The target is a molybdopterin synthase sulfur carrier subunit from Bacteroidota: MKYGINLFGITKEIIGNTYIEIEMEDKTSAEQLLERLKNDYPKLKAIKSLLLAVNSEYAEKDLVIHFRDEIALIPPVSGG

The starting binder is an antibody Fv: VH: QVQLQESGPGLVKPSETLSLTCTVSGFSVKGQWLHWVRQAPGKGLEWLGVILPNGNTAYNTPFTSRLTISVDTSKNQFSLKLSSVTAADTAVYYCARIVDSPLLHWGQGTLVTVSS VL: EIVLTQSPDFQSVTPKEKVTITCRASQSINYALHWYQQKPDQSPKLLIKHADELESGIPSRFSGSGSGTDFTLTINSLEAEDAATYYCQQSLIIPRTFGQGTKLEIK

The site spans target strand residues, including Asn6, Tyr19 and Ile74, and loop residues, including Phe8, Ser56, Arg68, Glu70 and Pro75. The heavy chain lies mainly over Phe8, Ser56, Ile74 and Pro75, the light chain faces Asn6, Tyr19 and Arg68, and both reach Glu70. Every complex here is a computed model, and every outcome is a prediction rather than a measurement. Numbering is sequential along each chain. Each candidate is compared with the reference, the best design so far.

Heavy-chain Leu52, in CDR-H2, rests against target Phe8 and Ile74. Is the L52E candidate at least as good as the reference?

No, it is predicted to fall far short. The model cannot place this candidate reliably on the target, so there are no new contacts to read. A likely reason is that glutamate brings a charge, costly to remove from water, up against nonpolar side chains. Leucine stays.

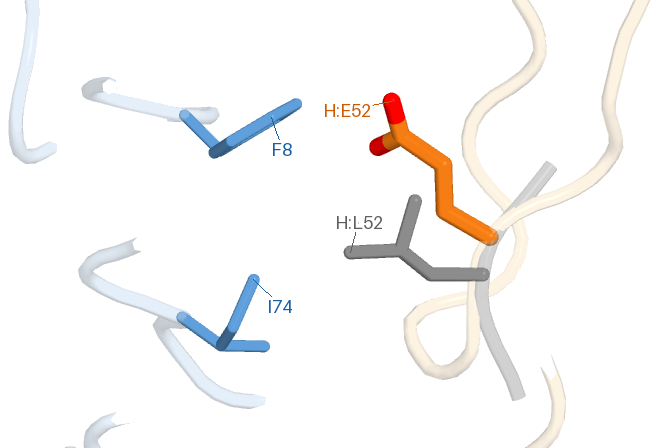
Heavy-chain L52E is shown with target Phe8 and Ile74, with the old side chain gray, the new one orange and the target residues blue. Only one of the repeated predictions is pictured each time, with dashes for its possible hydrogen bonds; the text counts only contacts that most of the models share.

Heavy-chain Gly55, in the same loop, only grazes target Val77. Does G55W leave binding unchanged?

Yes, predicted binding is about the same, and the reference stands. For all its size, tryptophan also just brushes Val77, which suggests that it lies mostly outside the interface. Light-chain Asp52 and Glu53 gain salt bridges to target Arg68, with no evident net benefit.

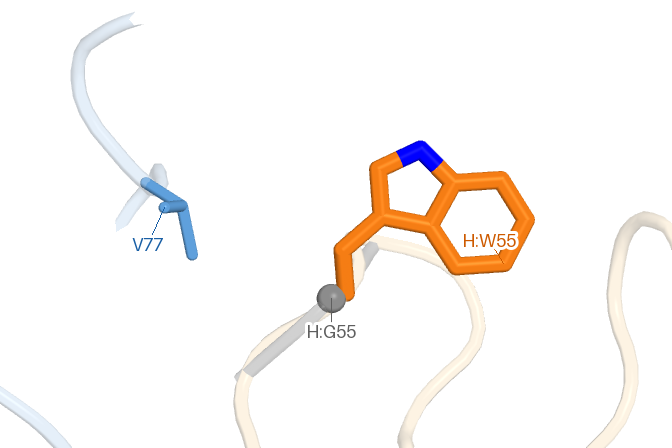
Heavy-chain G55W is shown with target Val77.

Back at heavy-chain Leu52, beside target Phe8 and Ile74, does L52R sacrifice binding strength?

Yes, the candidate is predicted to bind more weakly and is set aside. Again no dependable binding arrangement emerges. With both charges faring poorly, the position probably needs a nonpolar side chain. Arginine may cost less than glutamate because its longer hydrocarbon stem partly imitates leucine.

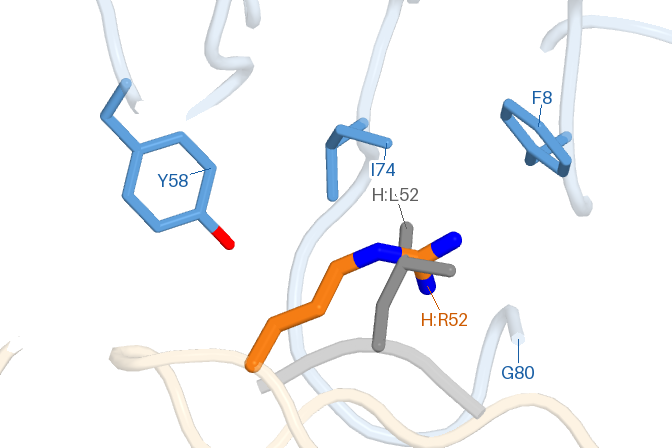
Heavy-chain L52R is shown with target Phe8, Tyr58, Ile74 and Gly80.

Light-chain Ile93, in CDR-L3, lies against target Tyr19. Does I93M give better affinity than the reference has?

No, the predicted affinity is about equal, so isoleucine stays. Methionine keeps the contact with Tyr19, and light-chain Asp52 again pairs with target Arg68. A flexible nonpolar side chain appears to serve the aromatic ring as well as a branched one.

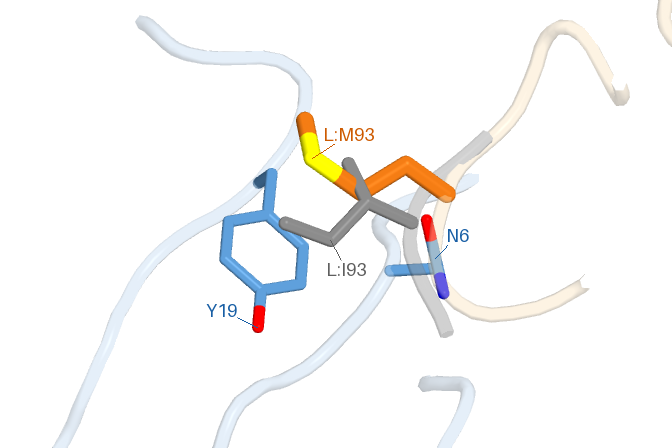
Light-chain I93M is shown with target Asn6 and Tyr19.

Light-chain I93A cuts that same neighbor of target Tyr19 down to a methyl group. Should it count as a gain in binding?

No, the computed effect is neutral, and the edit is not kept. Alanine still touches Tyr19, and light-chain Leu92 now joins it there, perhaps making up for the missing bulk. Among other shifts, heavy-chain Asn54 meets target Val77 while heavy-chain Asn56 leaves target Phe8. Since isoleucine, methionine and alanine perform alike, size seems to matter little here.

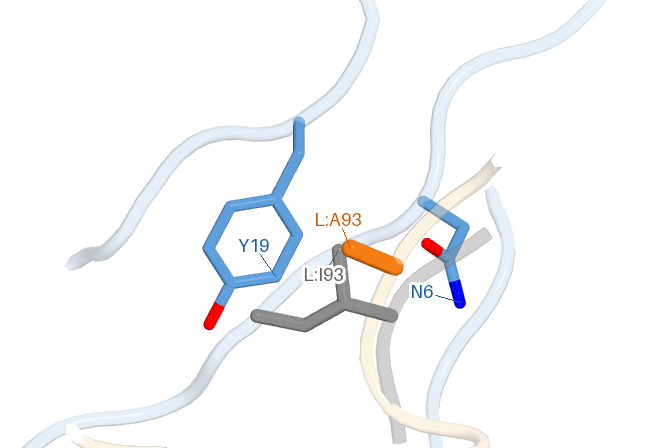
Light-chain I93A is shown with target Asn6 and Tyr19.

Heavy-chain G55K puts a long, positively charged side chain where glycine skims target Val77. How does this candidate fare against the reference?

It fares about equally in the prediction, and glycine remains. Lysine hardly engages Val77, and the light-chain salt bridges seen with G55W reappear. Indifference to both a large ring and a charge is what one would expect of an exposed position at the rim.

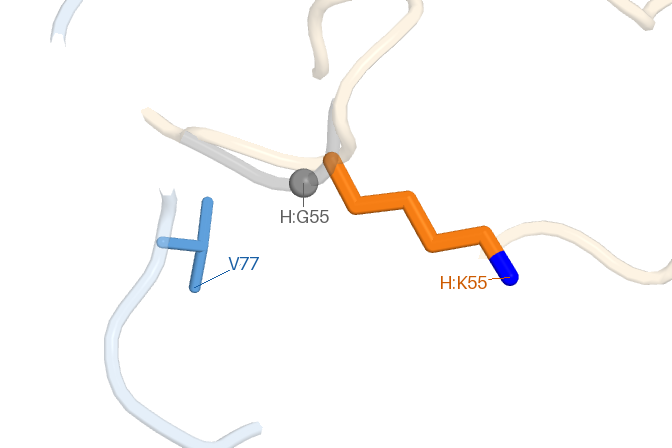
Heavy-chain G55K is shown with target Val77.

Heavy-chain Ile98, in CDR-H3, makes only glancing contact with target Ser56. Does I98Q clear the bar set by the reference?

Yes, it is predicted to surpass it, and this candidate becomes the reference. Glutamine forms a hydrogen bond to Ser56, as does the backbone of heavy-chain Ser101. Heavy-chain Trp33 trades target Ala53 for Phe8, which heavy-chain Asn56 releases, and light-chain Asp52 forms its salt bridge with target Arg68. The likely advantage is that an amide offers this polar patch a bonding partner where a hydrocarbon cannot.

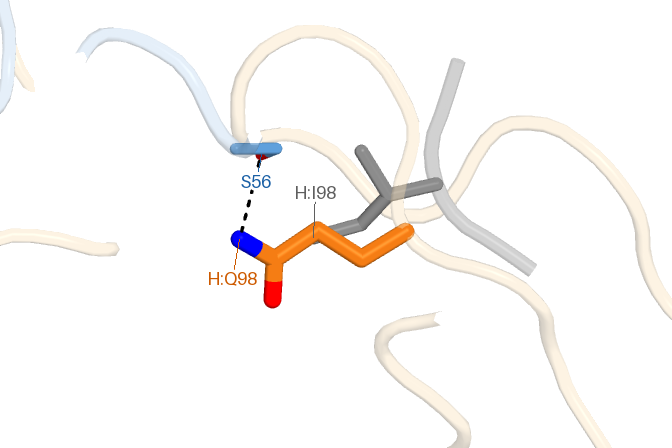
Heavy-chain I98Q is shown with target Ser56.

Heavy-chain Trp33, in CDR-H1, now sits among target Phe8, Ser56, Ala72 and Ile74 and makes a hydrogen bond to the Ser56 backbone. Is binding unchanged by W33F?

No, predicted binding drops steeply, and tryptophan is retained. The modeled complex is too uncertain to interpret. Phenylalanine is still aromatic, but it covers less surface and lacks the ring NH that donates the hydrogen bond. Either loss could contribute, and this edit does not separate them.

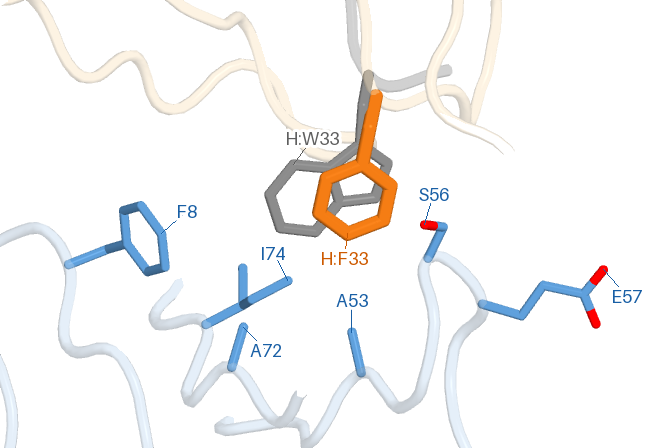
Heavy-chain W33F is shown with target Phe8, Ala53, Ser56, Glu57, Ala72 and Ile74.

Heavy-chain Val99, in CDR-H3, scarcely reaches target Ser56. Does V99F cost binding strength?

Yes, the model predicts a loss, so valine stays. Phenylalanine finds no lasting contact with the target, and the interface shifts around it. Heavy-chain Trp33 loses target Ile74 and heavy-chain Ser101 loses its backbone bond to Ser56, although heavy-chain Gln98 and light-chain Arg96 gain bonds to target Glu70. The bulky ring may disturb the loop and its neighbors while contributing nothing itself.

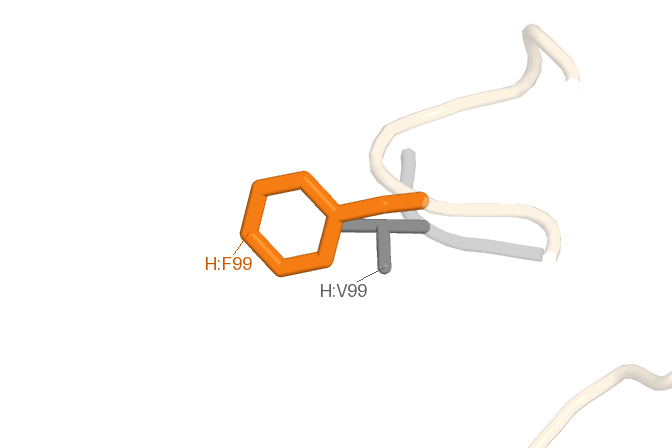
Heavy-chain V99F is shown, with no target residue near enough to be drawn.

Light-chain Ile94, in CDR-L3, leans on target Phe8 and bonds through its backbone to target Asn6. Does I94E improve on the affinity of the reference?

No, the expected affinity is about the same, and the reference holds. Glutamate still lies against Phe8, but the bond to Asn6 is gone, and heavy-chain Trp33 loses its own contact with Phe8. Possibly the glutamate stem touches the ring while its charged tip stays in water, an option that heavy-chain position 52 may not offer.

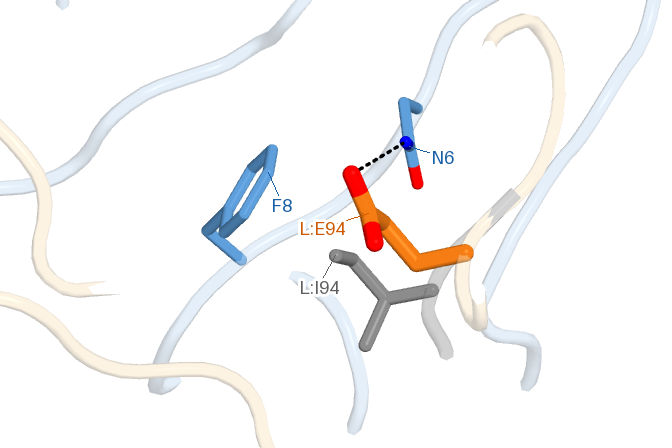
Light-chain I94E is shown with target Asn6 and Phe8.

Heavy-chain Ser101, in CDR-H3, makes a hydrogen bond to target Glu70, and its backbone bonds to target Ser56. Is S101A a gain-of-binding edit?

No, it brings a large predicted loss and is dropped. The candidate has no trustworthy placement on the target. Alanine differs from serine only by the hydroxyl, which points to the Glu70 bond as important. A carboxylate partly shielded from water generally needs such donors around it.

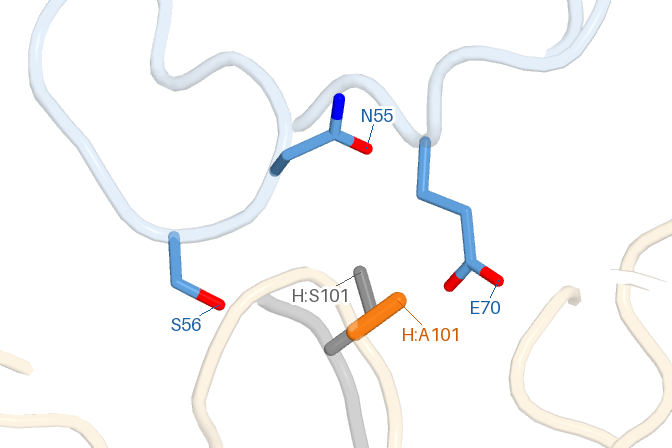
Heavy-chain S101A is shown with target Asn55, Ser56 and Glu70.

Light-chain Asp52, in CDR-L2, holds a salt bridge with target Arg68. How does the D52Q candidate compare with the reference?

It is predicted to fare better and becomes the reference, carrying heavy-chain I98Q with it. The new glutamine has no consistent target contact. Elsewhere, heavy-chain Gln98 gains a hydrogen bond to target Glu70, light-chain Arg96 gains a salt bridge to it, and heavy-chain Asn56 returns to target Phe8. In exchange, light-chain Ala32 and Ser91 let go of Glu70, and heavy-chain Trp33 leaves target Ile74. The new partners may suit Glu70 better, but the same gains accompany the unfavorable V99F, so the contacts do not fully explain this result.

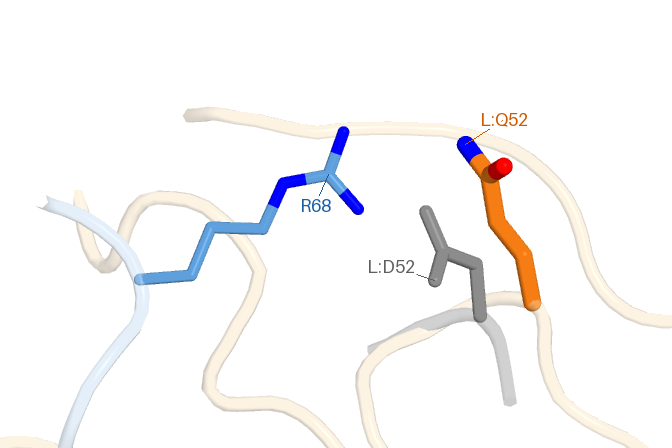
Light-chain D52Q is shown with target Arg68.

Heavy-chain Asn54, in CDR-H2, makes a hydrogen bond to the backbone of target Pro75. Does N54Y at least match the reference?

Yes, it is predicted to exceed it by a wide margin, and the edit joins the reference. Tyrosine lies against target Leu51, Ile74, Pro75 and Pro76 and forms a hydrogen bond to the backbone of target Ser49. Heavy-chain Trp33 and Pro53 also gain contact with Ile74, and heavy-chain Asp100 with target Asn55. The ring probably covers a nonpolar patch that asparagine is too small and polar to use, while the hydroxyl secures its tip. Among the contacts lost is the bond from Trp33 to the target Ser56 backbone, suggesting that the tryptophan is valuable more for its broad surface.

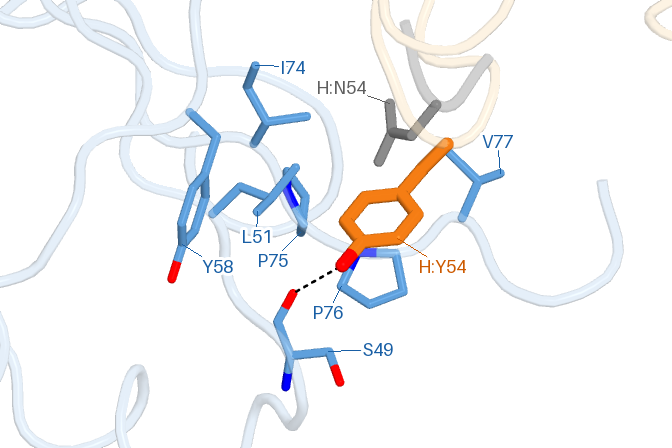
Heavy-chain N54Y is shown with target Ser49, Leu51, Tyr58, Ile74, Pro75, Pro76 and Val77.

Next door, heavy-chain Pro53 now touches target Leu51 and Ile74. Does P53G leave binding as it is?

No, computed binding goes down, and proline stays. Glycine keeps no stable hold on the target. Heavy-chain Tyr54 loses Leu51 and its bond to target Ser49 while picking up target Tyr58, and heavy-chain Trp33 loses Ile74. Light-chain Ile94 regains its backbone bond to target Asn6, evidently without making up the difference. Proline probably both supplies nonpolar surface and stiffens the loop that aims the tyrosine.

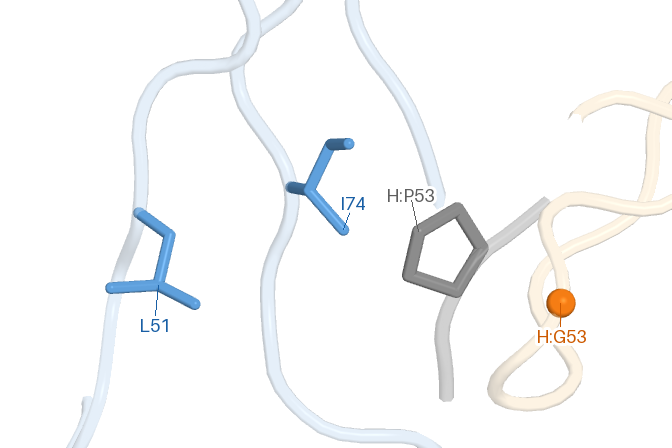
Heavy-chain P53G is shown with target Leu51 and Ile74.

Heavy-chain Asp100, in CDR-H3, rests against target Asn55 and bonds through its backbone to target Ser56. Does D100Q give up binding strength?

No, predicted strength is preserved, though without a gain the edit is not adopted. Glutamine keeps the backbone bond and loses the Asn55 contact. The useful interaction here seems to belong to the main chain, which both residues supply.

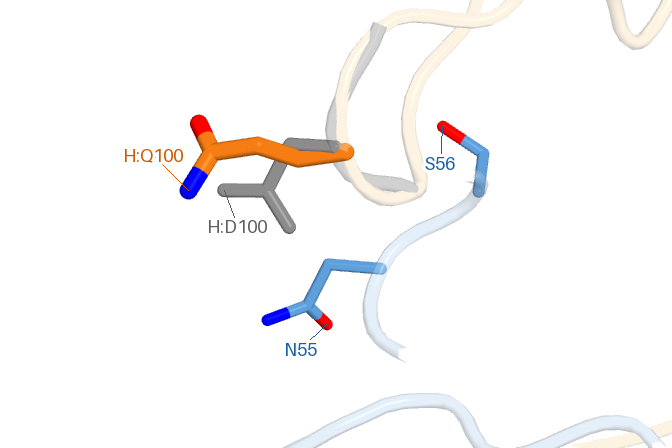
Heavy-chain D100Q is shown with target Asn55 and Ser56.

The best design overall combines heavy-chain N54Y+I98Q with light-chain D52Q and is predicted to bind far better than the start: VH: QVQLQESGPGLVKPSETLSLTCTVSGFSVKGQWLHWVRQAPGKGLEWLGVILPYGNTAYNTPFTSRLTISVDTSKNQFSLKLSSVTAADTAVYYCARQVDSPLLHWGQGTLVTVSS VL: EIVLTQSPDFQSVTPKEKVTITCRASQSINYALHWYQQKPDQSPKLLIKHAQELESGIPSRFSGSGSGTDFTLTINSLEAEDAATYYCQQSLIIPRTFGQGTKLEIK

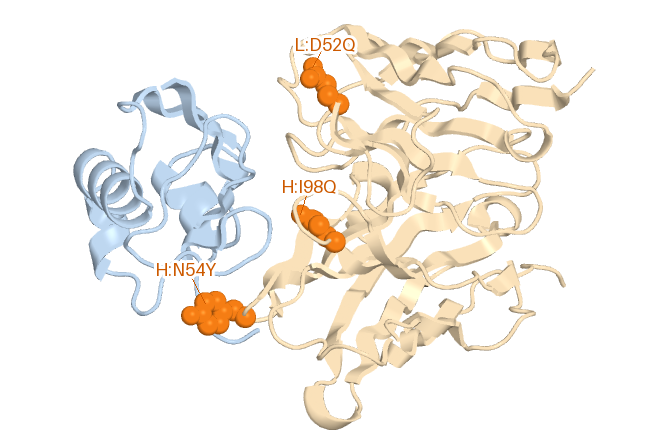
The whole final complex is shown with the target pale blue, the binder pale orange and the side chains that differ from the start as orange spheres.

Against this target, the predictions favor broad nonpolar coverage of Phe8, Leu51, Ile74, Pro75 and Pro76. The heavy chain supplies it with a large tryptophan ring at 33, a nonpolar leucine at 52, a rigid proline at 53 and a tyrosine at 54 that also reaches the target Ser49 backbone. Around target Ser56 and Glu70 they favor hydrogen-bonding partners, namely an amide at heavy-chain 98 and a hydroxyl at heavy-chain 101. Light-chain Arg96 adds a countercharge there, though no edit tests it. At light-chain 52 they prefer neutral glutamine to aspartate, even at the price of a salt bridge.

The predictions argue against a charge at heavy-chain 52, a smaller ring at heavy-chain 33, glycine at heavy-chain 53, a bulky ring at heavy-chain 99 and removal of the heavy-chain 101 hydroxyl. Heavy-chain 55 and 100 and light-chain 93 and 94 accept the replacements tried, with no predicted gain from any of them.